The target is the sulfur carrier protein ThiS from Verrucomicrobiota, or possibly one domain of it.

Target sequence: MKIVANSKELNVEEQTTISELISSLGKNPMRCVVELNGEAMPYSKFANINLKEGDILEIMQIVAGG

Starting antibody Fv, with heavy (H:) and light (L:) chains each numbered sequentially: VH: QVQLLESGGKLVKPGGSLRLSCAASGFDFEESNMIWIRQAPGKGLEWISYISADGDSIIYADSLMGRFTISRDNAKNSLYLQMNSLRTEDTAVYYCAREDLERIPPGEVTPTIEHWGQGTLVTVSS VL: DIVMTQSPLSLPVTPGEPASISCRSSQSLLDDDGFNDLEWYLQKPGQSPQLLIYLASNRASGVPDRFSGSGSGTDFTLKISRVEAEDAGVYYCMQYLDDTRTFGGGTKVEIK

Predicted complex (target, then binder):
């Protein structure tokens, strides 16, 4: 299925979670902030939210501060 | 609208204990990292402590030497600072603050401190 | 501990004149991602502090463009191109490289 992450189209498997997507991009989910379709997603939901066709994500890496 | 209101500041004798509270409203408190900062009268700002949203990560300034304990109650939208073995040099205004995130396009954020309470005065004197 | 040293301690300024505040750290604030982990805060009289600059040079939302930050590594500068009366207060730099935070001692800007 197709999703858009940081303005780039990606193909992901069905049942892919936010956490799995972030890890597939080589990032640590614990060091990321996510907006899903314009809504802020708390880290506590990353493992429990499955992506859907046409989802739009903004994945931001936390820099600085340890 | 984000609001942080500290309470519990009062006059305490050296060696005493005091618990400060910070009531939070206008945001998802359980999703926010929180900070205590103090300022002695006529002096500069001093960072004291940090607690993560879930309470699992806690950090203190080395200068506190284990005398202070930060905690939170997410069900009550409240942040706490337990202060023990108080000394005259602990006299300060104590601020509660929320950690915020600033965007750095295209895909980074950095922590900042943009929401502060009005502070509560703790005076430690005999 | 990272020690943050500000100069001058006090800075009297005539309105409309530039001001420059120095901040030095005891070690480099350049992180693994190539950012300088330094913020500037202003505390106006009787108020809680407010963020001015993050990552050494980025203005926070609502901060006038007369404020600019520069520097890298251990040496940082906050400049006000033309000081206004509402700029009076105490300016603090703060490092946030590690898990802890350290403020500088502050620079009091006074309007003459």

All structures and binding effects described here are computed estimates, which experiments would have to confirm.

The first candidate, H:Thr110Trp, replaces a CDR-H3 threonine that hydrogen-bonds to the backbone of target Val63. As I read the prediction, it is a loss for binding. No reliable pose emerges, but the bulky indole probably cannot reproduce the small hydroxyl's bond.

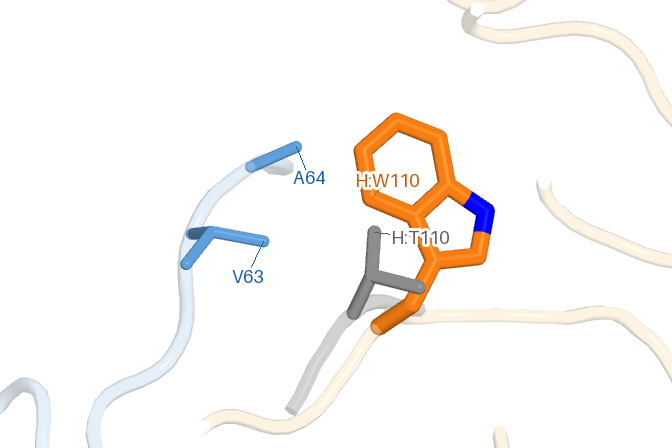
H:Thr110Trp beside target Val63 and Ala64, with the old side chain gray, the new one orange and target residues blue. These views use one predicted model apiece and draw its polar contacts as dashes; some don't hold up in repeat predictions, and the text doesn't count them.

H:Val109His alters the neighboring valine, which rests against target Met60 and Ile62 and forms main-chain hydrogen bonds with Gln61 and Val63. Its predicted effect is a probable severe impairment. The binding mode becomes uncertain; a larger, polar ring presumably suits this hydrophobic patch poorly.

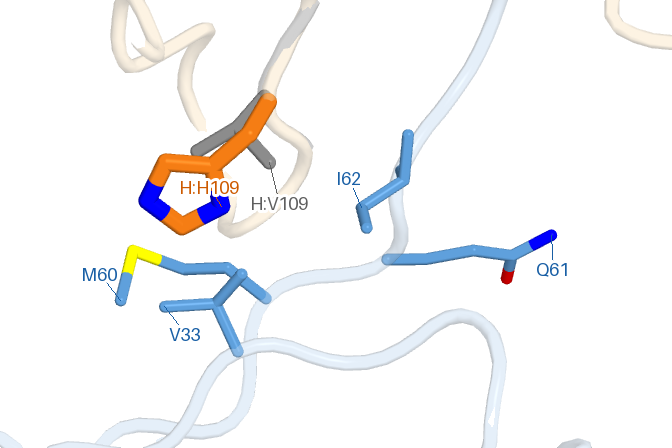
H:Val109His, overlaid on the earlier pose, with target Val33, Met60, Gln61 and Ile62.

H:Thr110Glu returns to the threonine bonded to the target's Val63 backbone. With it, the binder is expected to bind much less tightly, and cannot be placed with confidence. Glutamate is longer and cannot donate a hydrogen bond, and its charge may be costly to bury here.

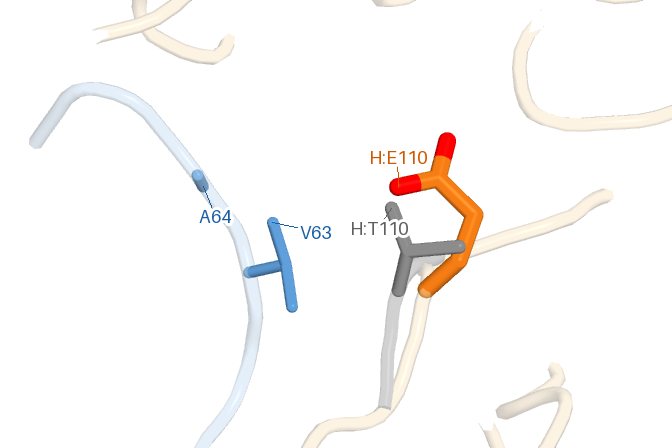
H:Thr110Glu near target Val63 and Ala64.

The next candidate pairs H:Ile104Tyr in CDR-H3 with L:Leu55Glu in CDR-L2, where the original residues only graze target Val63 and Ala64, respectively. Together they are predicted to make the antibody bind far worse. There is no dependable pose, and added bulk at one site cannot be separated from added charge at the other.

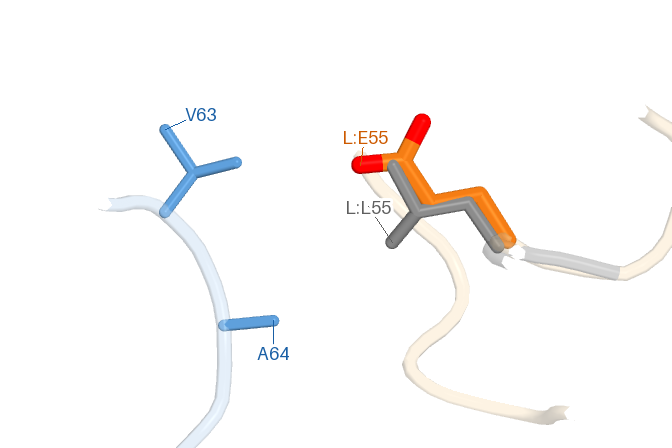
L:Leu55Glu, overlaid on the earlier pose, with target Val63 and Ala64.

L:Asp33Asn changes a CDR-L1 aspartate that lies against target Val63. Computed binding comes out weaker than for the parent sequence, with no settled pose. Asparagine keeps the shape but drops the charge, so the carboxylate may matter, although contact with a valine does not explain why.

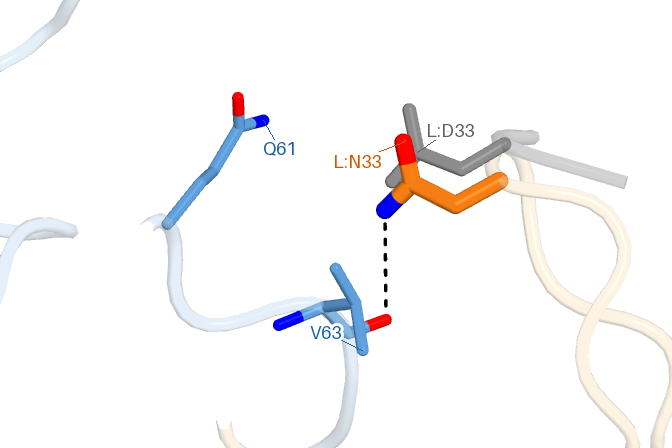
L:Asp33Asn near target Gln61 and Val63.

L:Asp33Val puts a hydrophobic side chain at that same contact with target Val63. Modeling suggests that the binder loses affinity, and its placement is again uncertain. Both neutral replacements fare worse, perhaps because aspartate helps to organize its own loop.

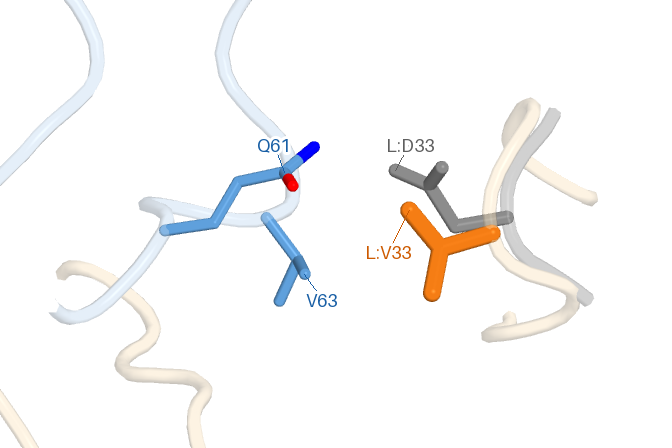
L:Asp33Val near target Gln61 and Val63.

H:Pro106Asp replaces a CDR-H3 proline that has no persistent contact with the target. To my eye, the prediction is a large gain for binding, and this candidate becomes the parent sequence. The aspartate makes no lasting contact either, but L:Leu97 gains a main-chain hydrogen bond with the target's terminal Gly66. The effect seems indirect: removing proline's constraint may let the loop settle more favorably.

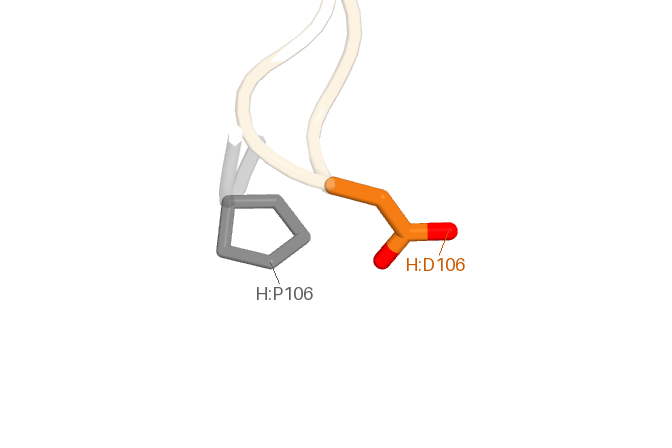
H:Pro106Asp, with no target residue close enough to be drawn.

H:Ile104Pro introduces proline into the same loop, at the isoleucine that brushes target Val63. In the model, this is a probable major impairment. No trustworthy pose results. So light a contact hardly explains the loss, which may instead reflect proline restricting the backbone and removing its amide hydrogen.

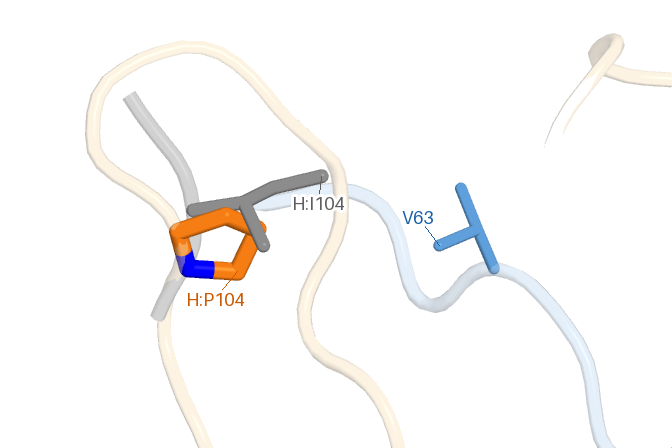
H:Ile104Pro, overlaid on the earlier pose, with target Val63.

H:Glu31Val and H:Arg103Lys are introduced together. In the parent sequence, the CDR-H1 glutamate lies against target Pro42, while the CDR-H3 arginine forms a salt bridge with target Glu35 and leans on Met60. With both replacements, the binder is expected to bind about as tightly, and neither is kept. The valine shifts to target Ala40, and the lysine loses the salt bridge and only skims Met60. H:Leu101 gains contact with target Val33 while H:Pro111 leaves Ala64, so gains and losses may cancel.

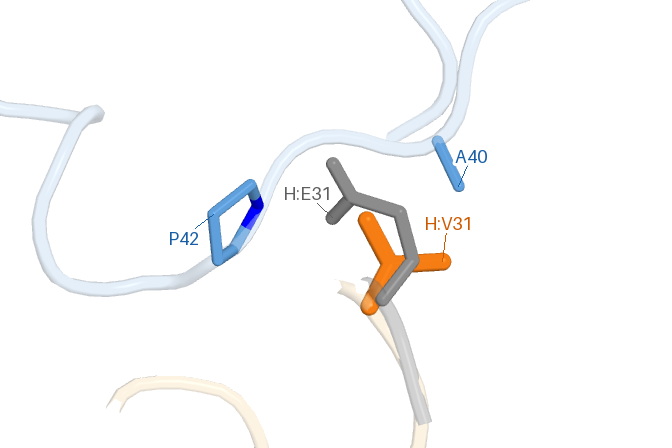
H:Glu31Val with target Ala40 and Pro42, the old binder overlaid on the new pose.

Another candidate combines H:Glu31Val, at the contact with target Pro42, with H:Arg103Ile, at the arginine that engages Glu35 and Met60. The pair is predicted to make the antibody bind worse. Valine touches target Ala40 and Pro42, and isoleucine retains Met60 without the salt bridge. H:Asp54 meets target Ser44, H:Leu101 again reaches Val33, and H:Pro111 again loses Ala64. Only isoleucine in place of lysine distinguishes this candidate from the preceding one, suggesting that a positive charge near the target's glutamates is useful.

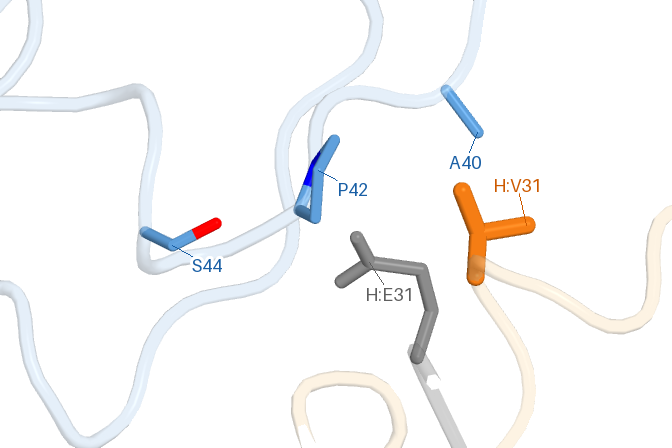
H:Glu31Val near target Ala40, Pro42 and Ser44.

H:Glu31Leu changes only the glutamate that rests on target Pro42. Computed binding comes out stronger than for the parent sequence, and the replacement is carried forward. Leucine keeps the same partner, and its hydrocarbon side chain plausibly matches the nonpolar proline ring better than a charged one does.

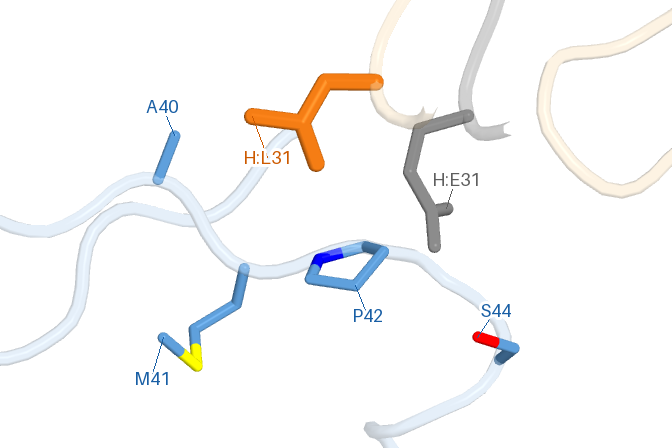
H:Glu31Leu with target Ala40, Met41, Pro42 and Ser44.

H:Thr110Val exchanges the hydroxyl at the target's Val63 backbone for a methyl group. Modeling suggests that the binder loses a great deal of affinity. Valine makes only glancing contact with target Val63 and Ala64, and a new hydrogen bond from L:Asp37 to the target's Gly65 backbone does not compensate. Since valine nearly matches threonine in shape, the hydroxyl is probably what matters, consistent with the tryptophan and glutamate results.

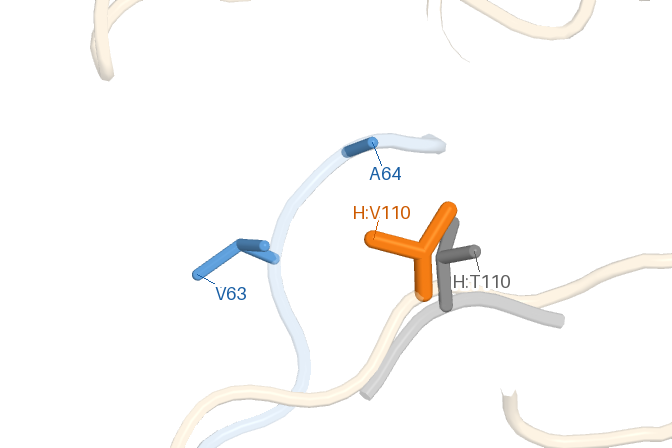
H:Thr110Val near target Val63 and Ala64.

L:Tyr96Gln and L:Asp99His both alter CDR-L3. The tyrosine lies against target Ala64 and Gly65, with a main-chain hydrogen bond to Gly65, while the aspartate lightly touches Gly65 and Gly66. I read the prediction as a loss for binding. The new residues preserve these contacts, and L:Asp33 makes contact with target Val63, so the contacts offer no explanation, and neither replacement can be singled out.

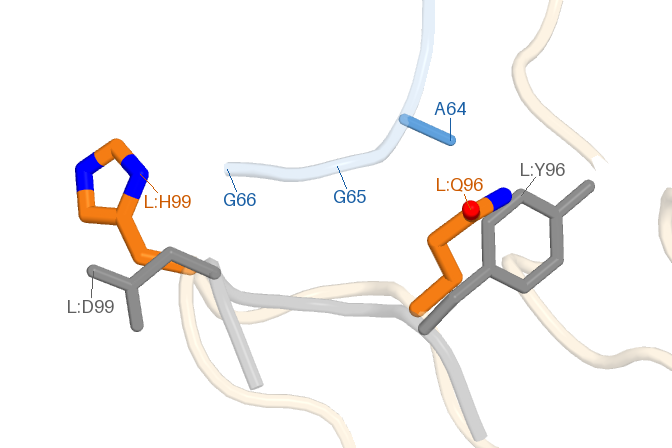
L:Tyr96Gln and L:Asp99His with target Ala64, Gly65 and Gly66.

L:Leu55Arg revisits the leucine at the edge of target Ala64. The modeled result is a probable severe impairment, without a credible pose. The earlier candidate with glutamate here also fared badly, though it carried another replacement; this site may accommodate charge of either sign poorly.

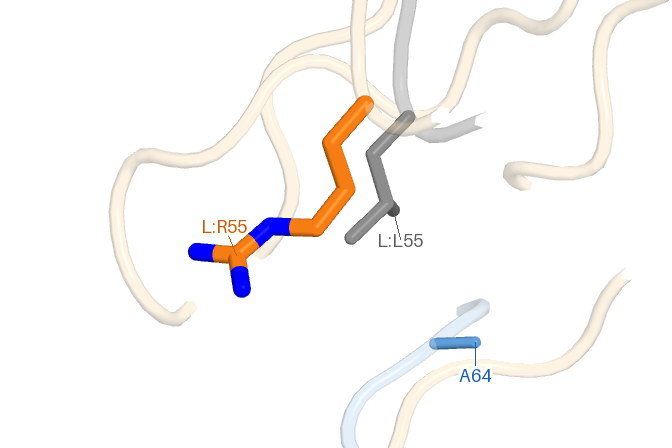
L:Leu55Arg near target Ala64.

H:Val109Tyr enlarges the valine that sits on target Met60 and Ile62 and pairs with the backbone of Gln61 and Val63. With it, the binder is expected to bind far less tightly. Tyrosine keeps the main-chain bonds and Met60, but cedes Ile62 to H:Leu101. H:Arg103 also loses Met60, and H:Gly107 loses its backbone bond to target Gln61. Like histidine, the ring appears too large for the site, and here it seems to displace its neighbors.

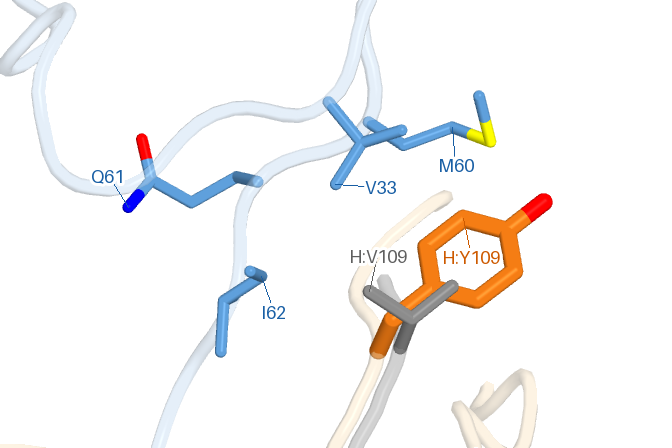
H:Val109Tyr with target Val33, Met60, Gln61 and Ile62.

H:Gly107Tyr is combined with L:Phe35Tyr. The CDR-H3 glycine offers a main-chain hydrogen bond to target Gln61, and the CDR-L1 phenylalanine rests on target Val63. Together the replacements are predicted to make the antibody bind better, and both are kept. H:Tyr107 preserves the backbone bond, settles against target Asn6 and Met60, and hydrogen-bonds to Ser7. L:Tyr35 stays on Val63, and H:Arg103 gains a salt bridge with target Glu58. The added contacts offer a plausible reason, although neither replacement is examined alone.

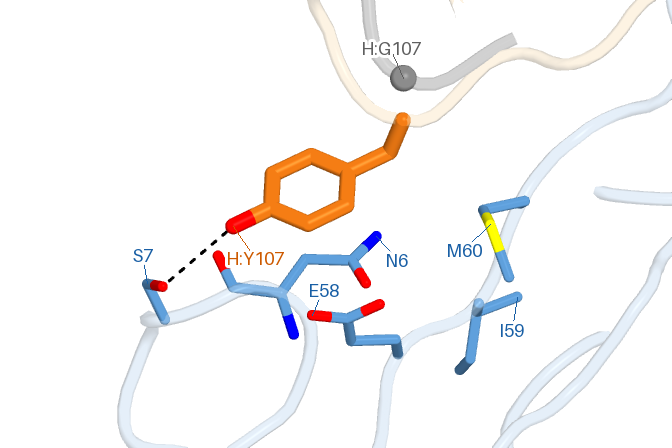
H:Gly107Tyr with target Asn6, Ser7, Glu58, Ile59 and Met60.

This candidate is the best overall, carrying H:Glu31Leu, H:Pro106Asp, H:Gly107Tyr and L:Phe35Tyr. Its interface is modeled with confidence, and it is predicted to bind far better than the starting antibody.

Final sequence: VH: QVQLLESGGKLVKPGGSLRLSCAASGFDFELSNMIWIRQAPGKGLEWISYISADGDSIIYADSLMGRFTISRDNAKNSLYLQMNSLRTEDTAVYYCAREDLERIPDYEVTPTIEHWGQGTLVTVSS VL: DIVMTQSPLSLPVTPGEPASISCRSSQSLLDDDGYNDLEWYLQKPGQSPQLLIYLASNRASGVPDRFSGSGSGTDFTLKISRVEAEDAGVYYCMQYLDDTRTFGGGTKVEIK

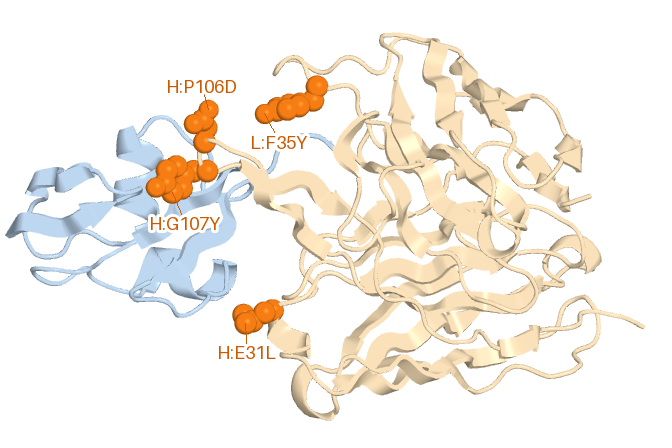
The final complex, with the target pale blue, the binder pale orange and side chains that differ from the start as orange spheres.

The predictions favor a binder that follows the target's C-terminal strand and tail, from Met60 to Gly66, largely through backbone hydrogen bonds. H:Tyr107 and H:Val109 pair with the strand, while L:Tyr96 and L:Leu97 hold the terminal glycines. H:109 needs a compact hydrophobic side chain against target Met60 and Ile62, and H:110 needs threonine's hydroxyl at the Val63 backbone.

Around this core, the models prefer a positive residue at H:103 near target Glu35 and Glu58, leucine at H:31 against Pro42, and aspartate at L:33. Tyrosines at H:107, reaching target Asn6 and Ser7, and at L:35, on Val63, are favored as a pair. Aspartate is strongly preferred over proline at H:106, despite making no stable contact. The predictions argue against rings at H:109, replacement of H:Thr110, proline at H:104, and arginine or possibly any charge at L:55.